Target, a BRCT domain-containing protein from a flowering plant: MTEGSSPAKTFVGVRFLLLGFDPFDEHQVRSKLVDCGGEDVAYYSPNCTHVIVDKIVYDDPVCVAARNDAKTLVTALWVHHSFDVGLPIDPTSALLEAGDLFH

Starting antibody Fv, heavy-chain and light-chain variable domains: VH: QVQLKESGPGLVAPSQSLSITCTVSGFSLTDAAINWVRQPPEKGLEWLGMINPSGTKDYNSALKSRLSITKDNSKSQVFLKMNSLQTDDTARYYCAMLTGVYGIAYWGQGTLVTVSA VL: NIMMTQSPSSLAVSAGEKVTMSCKSSQSFLGDVSAYYGMAWYQQKPGQSPKLLIYWGSNRYSGVPDRFTGSGSGTDFTLTINSVQTEDLAVYYCHQFDEDFTFGGGTKLEIK

The two are predicted to dock like this:
């Protein structure tokens, strides 16, 4: 269940990089992050906290970098679910593949 | 479909200010970072700065005191202002889109700015 | 500031030959294992805007022929063209995404 208006602070402290999305999906994901306090950092840097990819590909250079630099590596499901509940969910919850919580 | 086009003054006198407009199409300025890069004649590329989707700006530390980057999302325009021009500021000025992990994938054609008495 | 040094400044080869050019940074990018993610290569043909060839040190951008190969780690990066074509006449720039987004000075490739 979503709130009547999304909390403006769900993604405060999230400095994110979006990768691999088509333009429509990217806009939807970015809008949720930015509207709720997230900051788009535009490129991979020490300031980046979250790498958000369309699909996690284990050996993809950005996924390897994110794991090795201890950045939060998630898909759009994390963004959509966190937006819906009004707080950032546990990134490992994106592994709830048996449930229909989110795409 | 992504296009960027620079429009600038062509000729500028020393000590004056440069103003260049980058007009973009095929994407929203709320979705992409726009970079400014210049290239003096017969020389290499020099990054000047960028403006992020949120409006946050970064500048080349050596030039920061002379640069200002702003944008108007509703007009799809990004603006570069550089103060106190000298003859060694003569260059082709590009605006270009930073695309996530790919780097600077889309470039305008550039506009030549000549600084001469 | 991170300084990027390219070598050689220019070279000339015959079509079909293998070309290797070097880019060295004054220090490593963004931590040890992530040495790639601050590095890109650009091609600039005469009279044209730069064109992205390689991102993250070794990944070819869309539409880039497979004769272009990026490699390296730490501070030492290499662009290789395995069989040079006449349309490869250009200046090649390396570029890093750390402090001040520094470009290398360029390597000019000519075809004899």
């Amino acid at each position: 269940m979503t709130e009547g208006s999304s909390p403006a602070k769900t993604f405060v402290g999230v400095r994110f990089l979006l990768l691999g999305f088509d333009p429509f999906d990217e806009h939807q994901v970015r809008s949720k992050l930015v509207d709720c306090g997230g900051e788009d950092v535009a490129y991979y840097s020490p300031n980046c906290t979250h790498v958000i990819v369309d699909k996690i590909v284990y050996d993809d250079p950005v996924c390897v970098a994110a794991r090795n630099d201890a950045k939060t590596l998630v898909t759009a499901l994390w963004v959509h679910h966190s937006f819906d509940v009004g707080l950032p969910i546990d990134p490992t919850s994106a592994l709830l593949e048996a449930g229909d919580l989110f795409h | 479909q992504v296009q960027l086009k620079e429009s600038g003054p062509g000729l500028v006198a020393p000590s004056q200010s440069l103003s260049i407009t980058c007009t973009v199409s095929g994407f929203s300025l709320t979705d992409a970072a726009i970079n400014w890069v210049r290239q003096p004649p017969e020389k290499g590329l020099e990054w000047l700065g960028m403006i992020n989707p949120s409006g946050t700006k970064d500048y080349n530390s050596a030039l920061k005191s002379r640069l200002s980057i702003t944008k108007d999302n509703s007009k799809s325009q990004v603006f570069l202002k550089m103060n106190s021009l000298q003859t060694d500021d003569t260059a082709r000025y590009y605006c270009a889109m930073l695309t996530g992990v790919y780097g600077i994938a889309y470039w305008g054609q550039g506009t030549l700015v000549t600084v001469s008495a | 500031n991170i300084m990027m040094t390219q070598s050689p400044s220019s070279l000339a080869v015959s079509a079909g030959e293998k070309v290797t050019m070097s880019c060295k940074s004054s220090q490593s990018f963004l931590g040890d294992v992530s040495a790639y993610y601050g590095m890109a290569w650009y091609q600039q043909k005469p009279g044209q805007s730069p064109k992205l060839l390689i991102y993250w040190g070794s990944n070819r951008y869309s539409g880039v022929p497979d004769r272009f190969t990026g490699s390296g780690s730490g501070t030492d990066f290499t662009l290789t063209i395995n069989s040079v074509q006449t349309e490869d006449l250009a200046v090649y720039y390396c570029h890093q995404f750390d402090e001040d987004f520094t470009f290398g000075g360029g390597t000019k490739l000519e075809i004899k």

The site on the target comprised a loop (Gly38 to Tyr44, and Pro46), strand residues Leu17 and Leu19, and helical residues Arg30, Val34, Pro61, Val62, Ala65, Asn68 and Asp69. Numbering is sequential along each chain and follows no antibody scheme. All structures and effects described here were predicted by computation, not measured. Each mutant was made from, and compared with, the best design so far, called the working design.

## Mutant 1: light-chain Trp56

Changing light-chain tryptophan 56 to isoleucine in CDR-L2 decreased predicted affinity. The tryptophan had packed against target Tyr44, Pro61, Val62 and Ala65, whereas the mutant could not be placed reliably. Isoleucine, though hydrophobic, probably lacked the breadth to cover this patch.

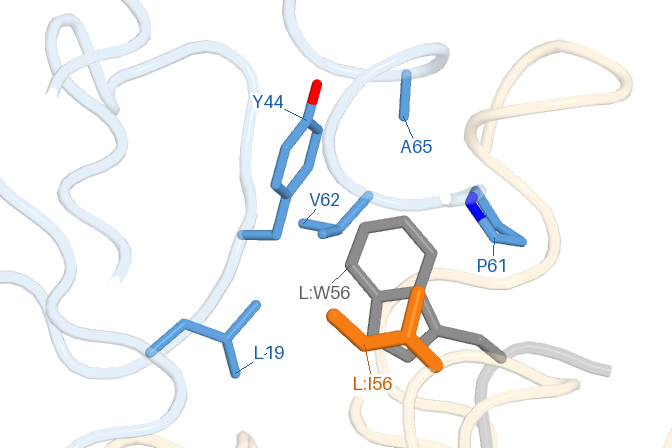
Light-chain tryptophan 56 to isoleucine near target Tyr44, Pro61, Val62 and Ala65, with the old side chain gray, the new one orange and target residues blue. The close-ups each come from a single predicted structure, whose polar contacts are dashed; only those that persist from model to model count as bonds in the text.

## Mutant 2: heavy-chain Thr56 and light-chain Phe97

Together, heavy-chain threonine 56 to isoleucine (CDR-H2) and light-chain phenylalanine 97 to histidine (CDR-L3) were expected to hurt severely. The original residues had only grazed target Glu39 and Tyr43, respectively. No dependable binding mode emerged, and neither change could be singled out as the cause.

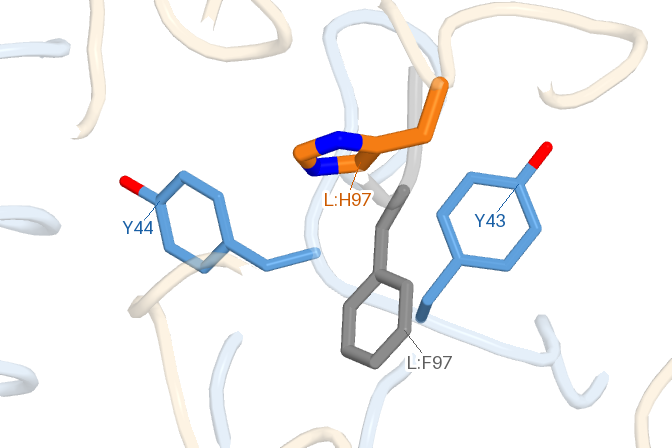
Light-chain phenylalanine 97 to histidine beside target Tyr43 and Tyr44.

## Mutant 3: light-chain Gly38

Light-chain glycine 38 to leucine, in CDR-L1, left predicted affinity essentially unchanged. Glycine had made no persistent contact, and leucine merely brushed target Tyr44 and Pro46. A backbone hydrogen bond appeared between heavy-chain Gly100 and target Tyr44, without net benefit, and the change was not kept.

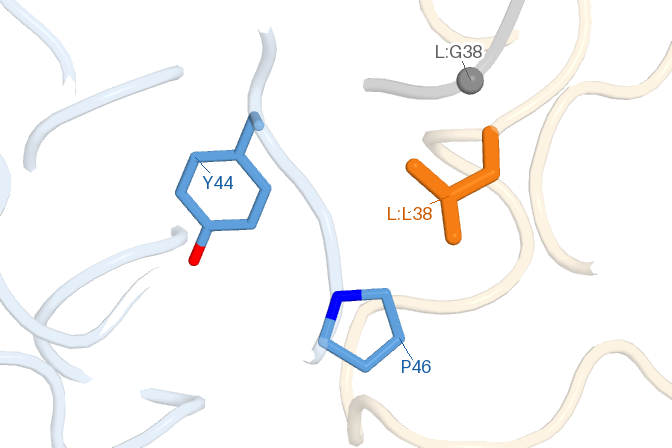
Light-chain glycine 38 to leucine near target Tyr44 and Pro46.

## Mutant 4: heavy-chain Leu98 and Tyr102

Two heavy-chain changes in CDR-H3, leucine 98 to isoleucine and tyrosine 102 to glycine, increased predicted affinity, and this mutant became the working design. Leucine had packed on target Ala42 and Tyr43; isoleucine retained only Tyr43. Gly102 lightly touched the same ring, replacing a tyrosine with no stable contact.

Elsewhere, heavy-chain Gly100 formed a backbone hydrogen bond with target Tyr44 and light-chain Asn59 met target Pro61, while light-chain Tyr37 left target Ala65. The loop may have settled more favorably, but the two contributions could not be separated.

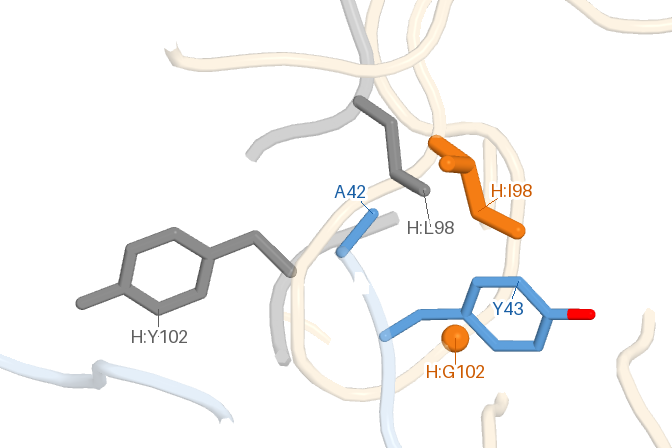
Heavy-chain leucine 98 to isoleucine and tyrosine 102 to glycine near target Ala42 and Tyr43.

## Mutant 5: heavy-chain Gly100

With heavy-chain glycine 100 changed to alanine, predicted affinity stayed about level. The backbone bond to target Tyr44 survived and the added methyl group reached target Leu17 and Leu19, while light-chain Val33 lost contact with target Asn68. A small side chain seemed to be tolerated, but glycine was retained.

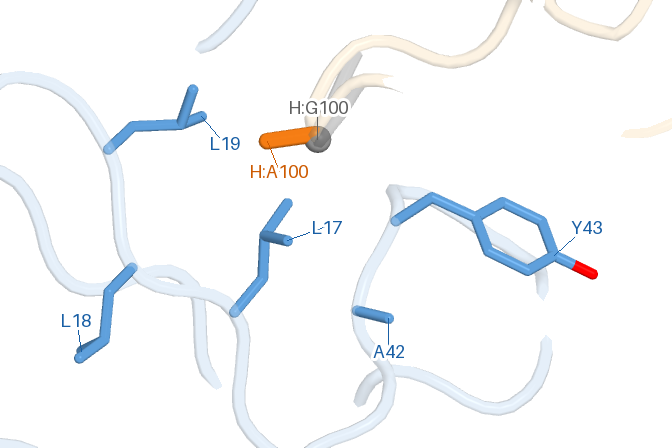
Heavy-chain glycine 100 to alanine near target Leu17, Leu19, Ala42 and Tyr43.

## Mutant 6: heavy-chain Ile98

The heavy-chain isoleucine 98 to valine mutant was predicted to bind more weakly. Packing on target Tyr43 disappeared, as did the contact of light-chain Val33 with target Asn68. Valine, one carbon smaller, was apparently too short to reach a ring that both leucine and isoleucine had contacted.

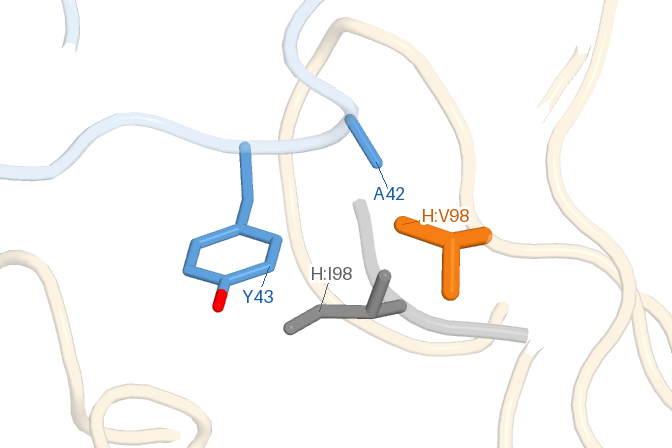
Heavy-chain isoleucine 98 to valine beside target Ala42 and Tyr43.

## Mutant 7: light-chain Asn59

Light-chain asparagine 59 to isoleucine, in CDR-L2, had no appreciable effect on predicted affinity and was not adopted. Both side chains rested on target Pro61, suggesting that this contact gained little from greater hydrophobicity.

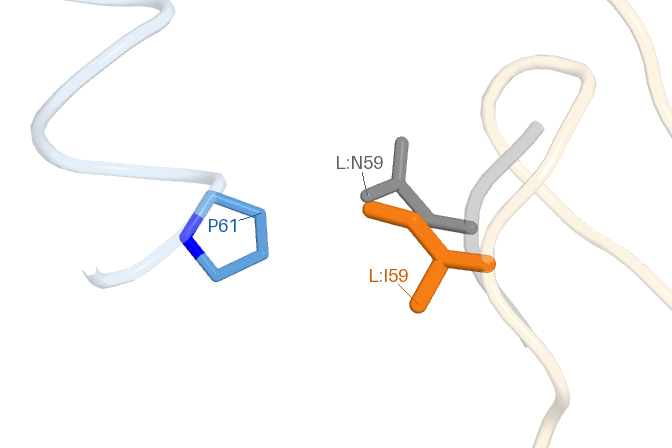
Light-chain asparagine 59 to isoleucine next to target Pro61.

## Mutant 8: heavy-chain Thr99

Predicted affinity decreased when heavy-chain threonine 99, in CDR-H3, was changed to arginine. Threonine had lightly touched target Ala42 and Tyr43, whereas arginine grazed target Glu26. The antibody shifted and heavy-chain Gly100 lost its backbone bond to target Tyr44. Any attraction to the glutamate was probably outweighed by the cost of accommodating the long side chain.

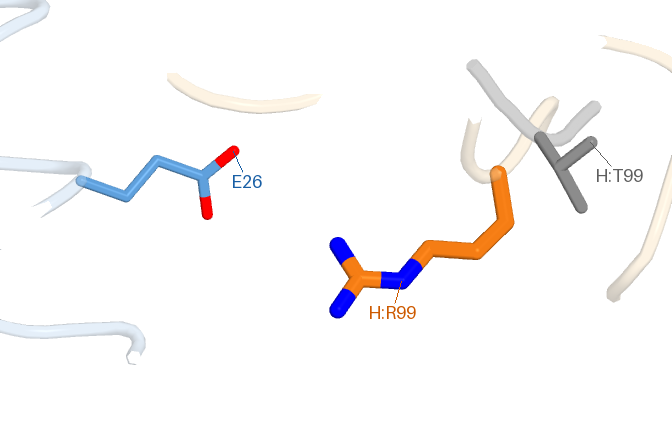
Heavy-chain threonine 99 to arginine with target Glu26.

## Mutant 9: heavy-chain Ala33

Heavy-chain alanine 33 to isoleucine, in CDR-H1, caused a large decrease in predicted affinity. Alanine had just reached target Ala42, and the mutant had no well-defined placement. The branched side chain may have been too bulky for the space beside the target loop.

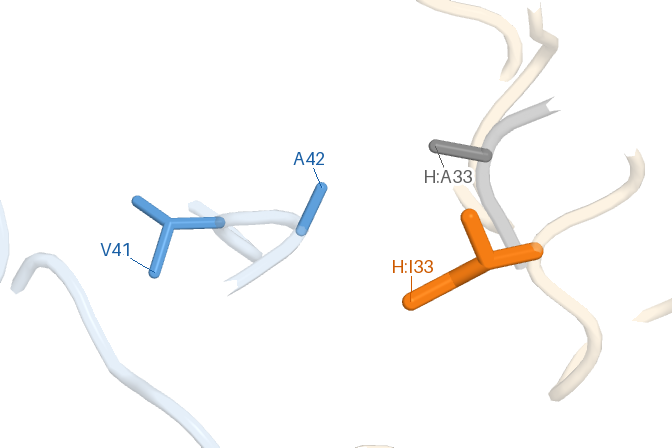
Heavy-chain alanine 33 to isoleucine near target Val41 and Ala42.

## Mutant 10: heavy-chain Asp31

The heavy-chain aspartate 31 to histidine mutant, also in CDR-H1, was predicted to bind much more weakly. Aspartate had packed against target Arg30 and formed a salt bridge with it; with histidine, the arrangement of the complex was uncertain. Loss of the negative charge was a likely cause.

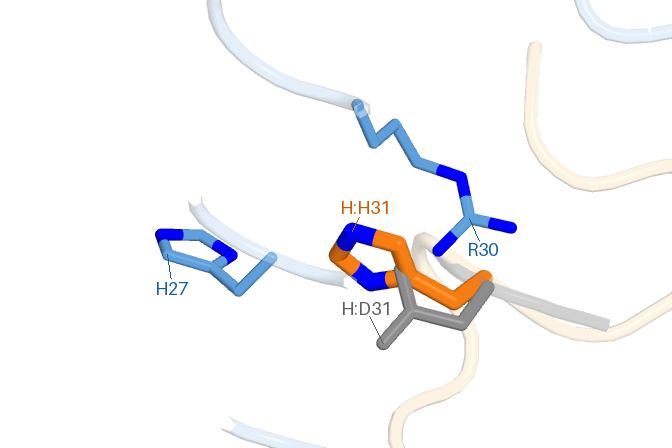
Heavy-chain aspartate 31 to histidine near target His27 and Arg30, with the mutant overlaid on the earlier pose.

## Mutant 11: light-chain Phe101

Changing light-chain phenylalanine 101 to tyrosine in CDR-L3 was expected to hurt. The ring still packed on target Tyr43 and gained a hydrogen bond to it, while light-chain Val33 lost target Asn68. These contacts did not explain the decrease well, although partly burying a hydroxyl can cost more than its bond returns.

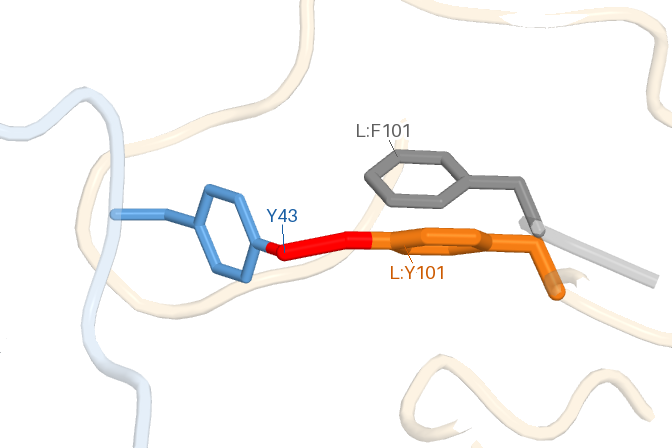
Light-chain phenylalanine 101 to tyrosine beside target Tyr43.

## Mutant 12: heavy-chain Pro53

Predicted affinity fell sharply with heavy-chain proline 53 to glutamate in CDR-H2. Proline had packed on target Asp40, and the mutant yielded no trustworthy complex. Glutamate may have repelled that aspartate, and it also removed proline's restraint on the backbone.

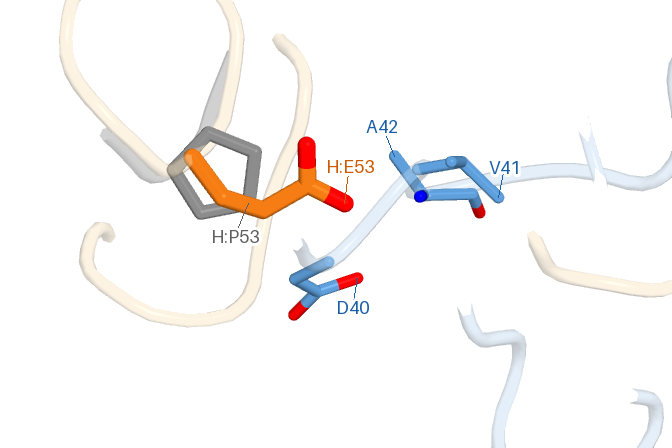
Heavy-chain proline 53 to glutamate near target Asp40, Val41 and Ala42, with the mutant overlaid on the earlier pose.

## Mutant 13: heavy-chain Asn52

Heavy-chain asparagine 52 to tyrosine, in CDR-H2, was expected to help and entered the working design. Asparagine had made no lasting contact, whereas tyrosine packed along target Val41, Ala42 and Tyr43, probably because its broad ring could span the gap to the loop. Light-chain Val33 also gained packing on target Asp69, and light-chain Ser34 a backbone hydrogen bond to it.

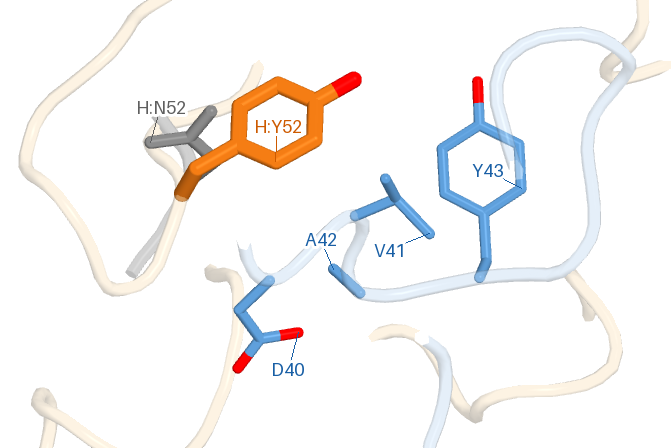
Heavy-chain asparagine 52 to tyrosine along target Asp40, Val41, Ala42 and Tyr43.

## Mutant 14: light-chain Tyr37

Light-chain tyrosine 37 to asparagine, in CDR-L1, was predicted to be roughly neutral and was not carried forward. The tyrosine had by then lain against target Tyr44 and Pro46, while asparagine made no consistent contact. That packing apparently contributed little overall.

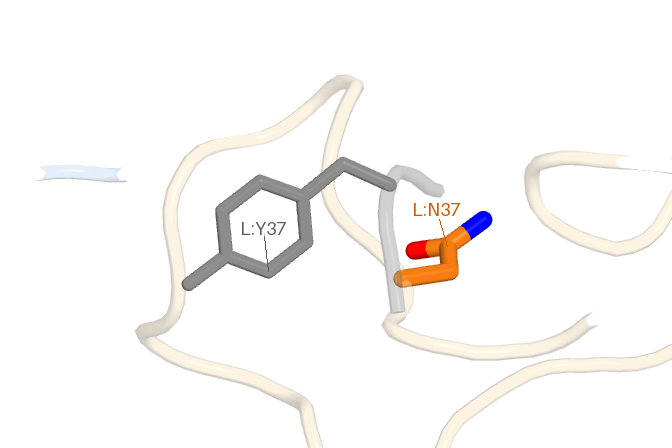
Light-chain tyrosine 37 to asparagine, with the earlier binder overlaid on the new pose and no target residue close enough to draw.

## Mutant 15: heavy-chain Ser54

The heavy-chain serine 54 to glutamine mutant, in CDR-H2, was predicted to bind more tightly and became the working design. Serine had not steadily engaged the target. Glutamine packed on target Val34 and hydrogen-bonded to the backbone of target Gly38 and Asp40. Its extra length presumably brought the amide within reach of these polar groups.

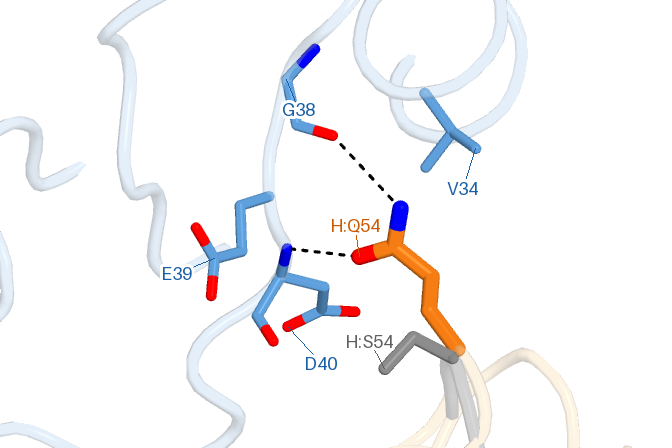
Heavy-chain serine 54 to glutamine near target Val34, Gly38, Glu39 and Asp40.

## Mutant 16: light-chain Trp56

Light-chain tryptophan 56 to glutamate greatly decreased predicted affinity. Packing across target Tyr44, Pro61, Val62 and Ala65 dwindled to glancing contact with Pro61 and Val62. New contacts of heavy-chain Val101 with target Leu19 and light-chain Tyr37 with target Ala65 did not compensate. Like isoleucine, glutamate probably covered too little, and its charge was ill suited to this nonpolar patch.

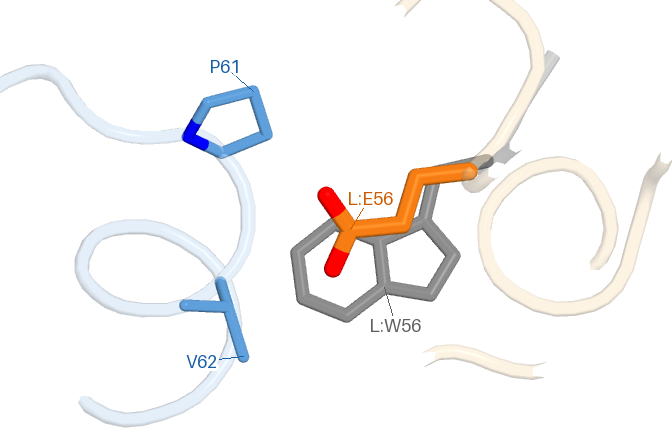
Light-chain tryptophan 56 to glutamate near target Pro61 and Val62, with the earlier binder overlaid on the new pose.

## Mutant 17: heavy-chain Tyr52

Changing heavy-chain tyrosine 52 to isoleucine was expected to hurt substantially. Of the contacts with target Val41, Ala42 and Tyr43, only Ala42 remained, and heavy-chain Pro53 lost its own packing on that alanine. Taken with the asparagine result, this suggested a need for the ring's reach and area beyond simple hydrophobicity.

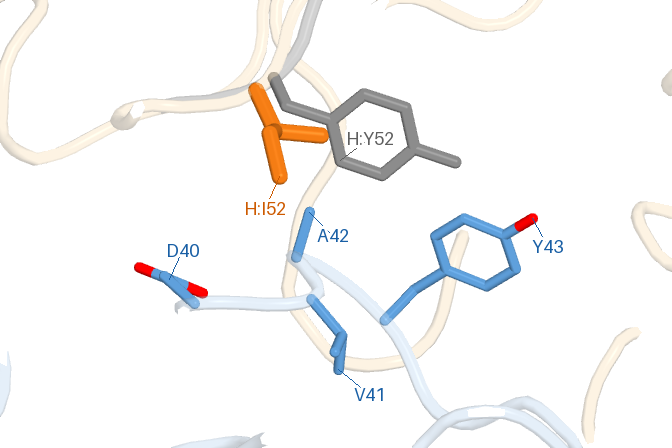
Heavy-chain tyrosine 52 to isoleucine along target Asp40, Val41, Ala42 and Tyr43.

## Final design and target preferences

The best design was mutant 15: VH: QVQLKESGPGLVAPSQSLSITCTVSGFSLTDAAINWVRQPPEKGLEWLGMIYPQGTKDYNSALKSRLSITKDNSKSQVFLKMNSLQTDDTARYYCAMITGVGGIAYWGQGTLVTVSA VL: NIMMTQSPSSLAVSAGEKVTMSCKSSQSFLGDVSAYYGMAWYQQKPGQSPKLLIYWGSNRYSGVPDRFTGSGSGTDFTLTINSVQTEDLAVYYCHQFDEDFTFGGGTKLEIK

It carried four heavy-chain changes: asparagine 52 to tyrosine, serine 54 to glutamine, leucine 98 to isoleucine and tyrosine 102 to glycine. It was predicted to bind far more tightly than the starting antibody, through a confidently modelled interface.

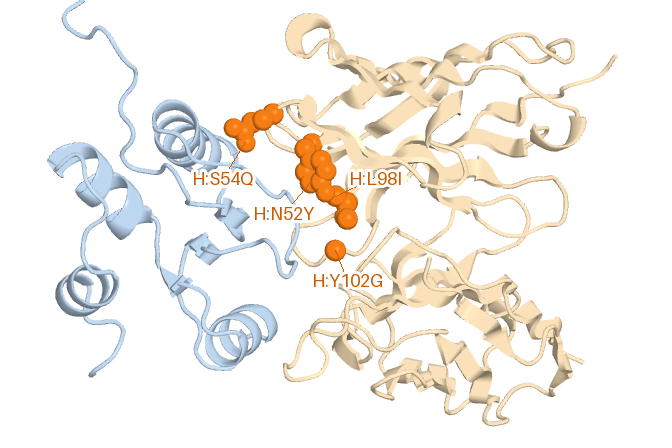
The final complex, with the target pale blue, the binder pale orange and side chains that differ from the start as orange spheres.

The predictions favored close coverage of the target loop. Target Tyr43 was surrounded by heavy-chain Met50, Tyr52 and Ile98 and light-chain Phe97 and Phe101. Heavy-chain position 52 did best with an aromatic ring, position 98 with an aliphatic side chain larger than valine, and position 54 with a long amide able to bond to the target backbone. Heavy-chain position 100 bonded to the backbone of target Tyr44 as either glycine or alanine.

On the flanks, the predictions favored the broad ring of light-chain Trp56 over the patch around target Pro61, and the charge of heavy-chain Asp31 opposite target Arg30. They disfavored shrinking the aromatic anchors, adding bulk at heavy-chain positions 33 or 99, replacing heavy-chain Pro53 with an acid beside target Asp40, and adding a hydroxyl to light-chain Phe101.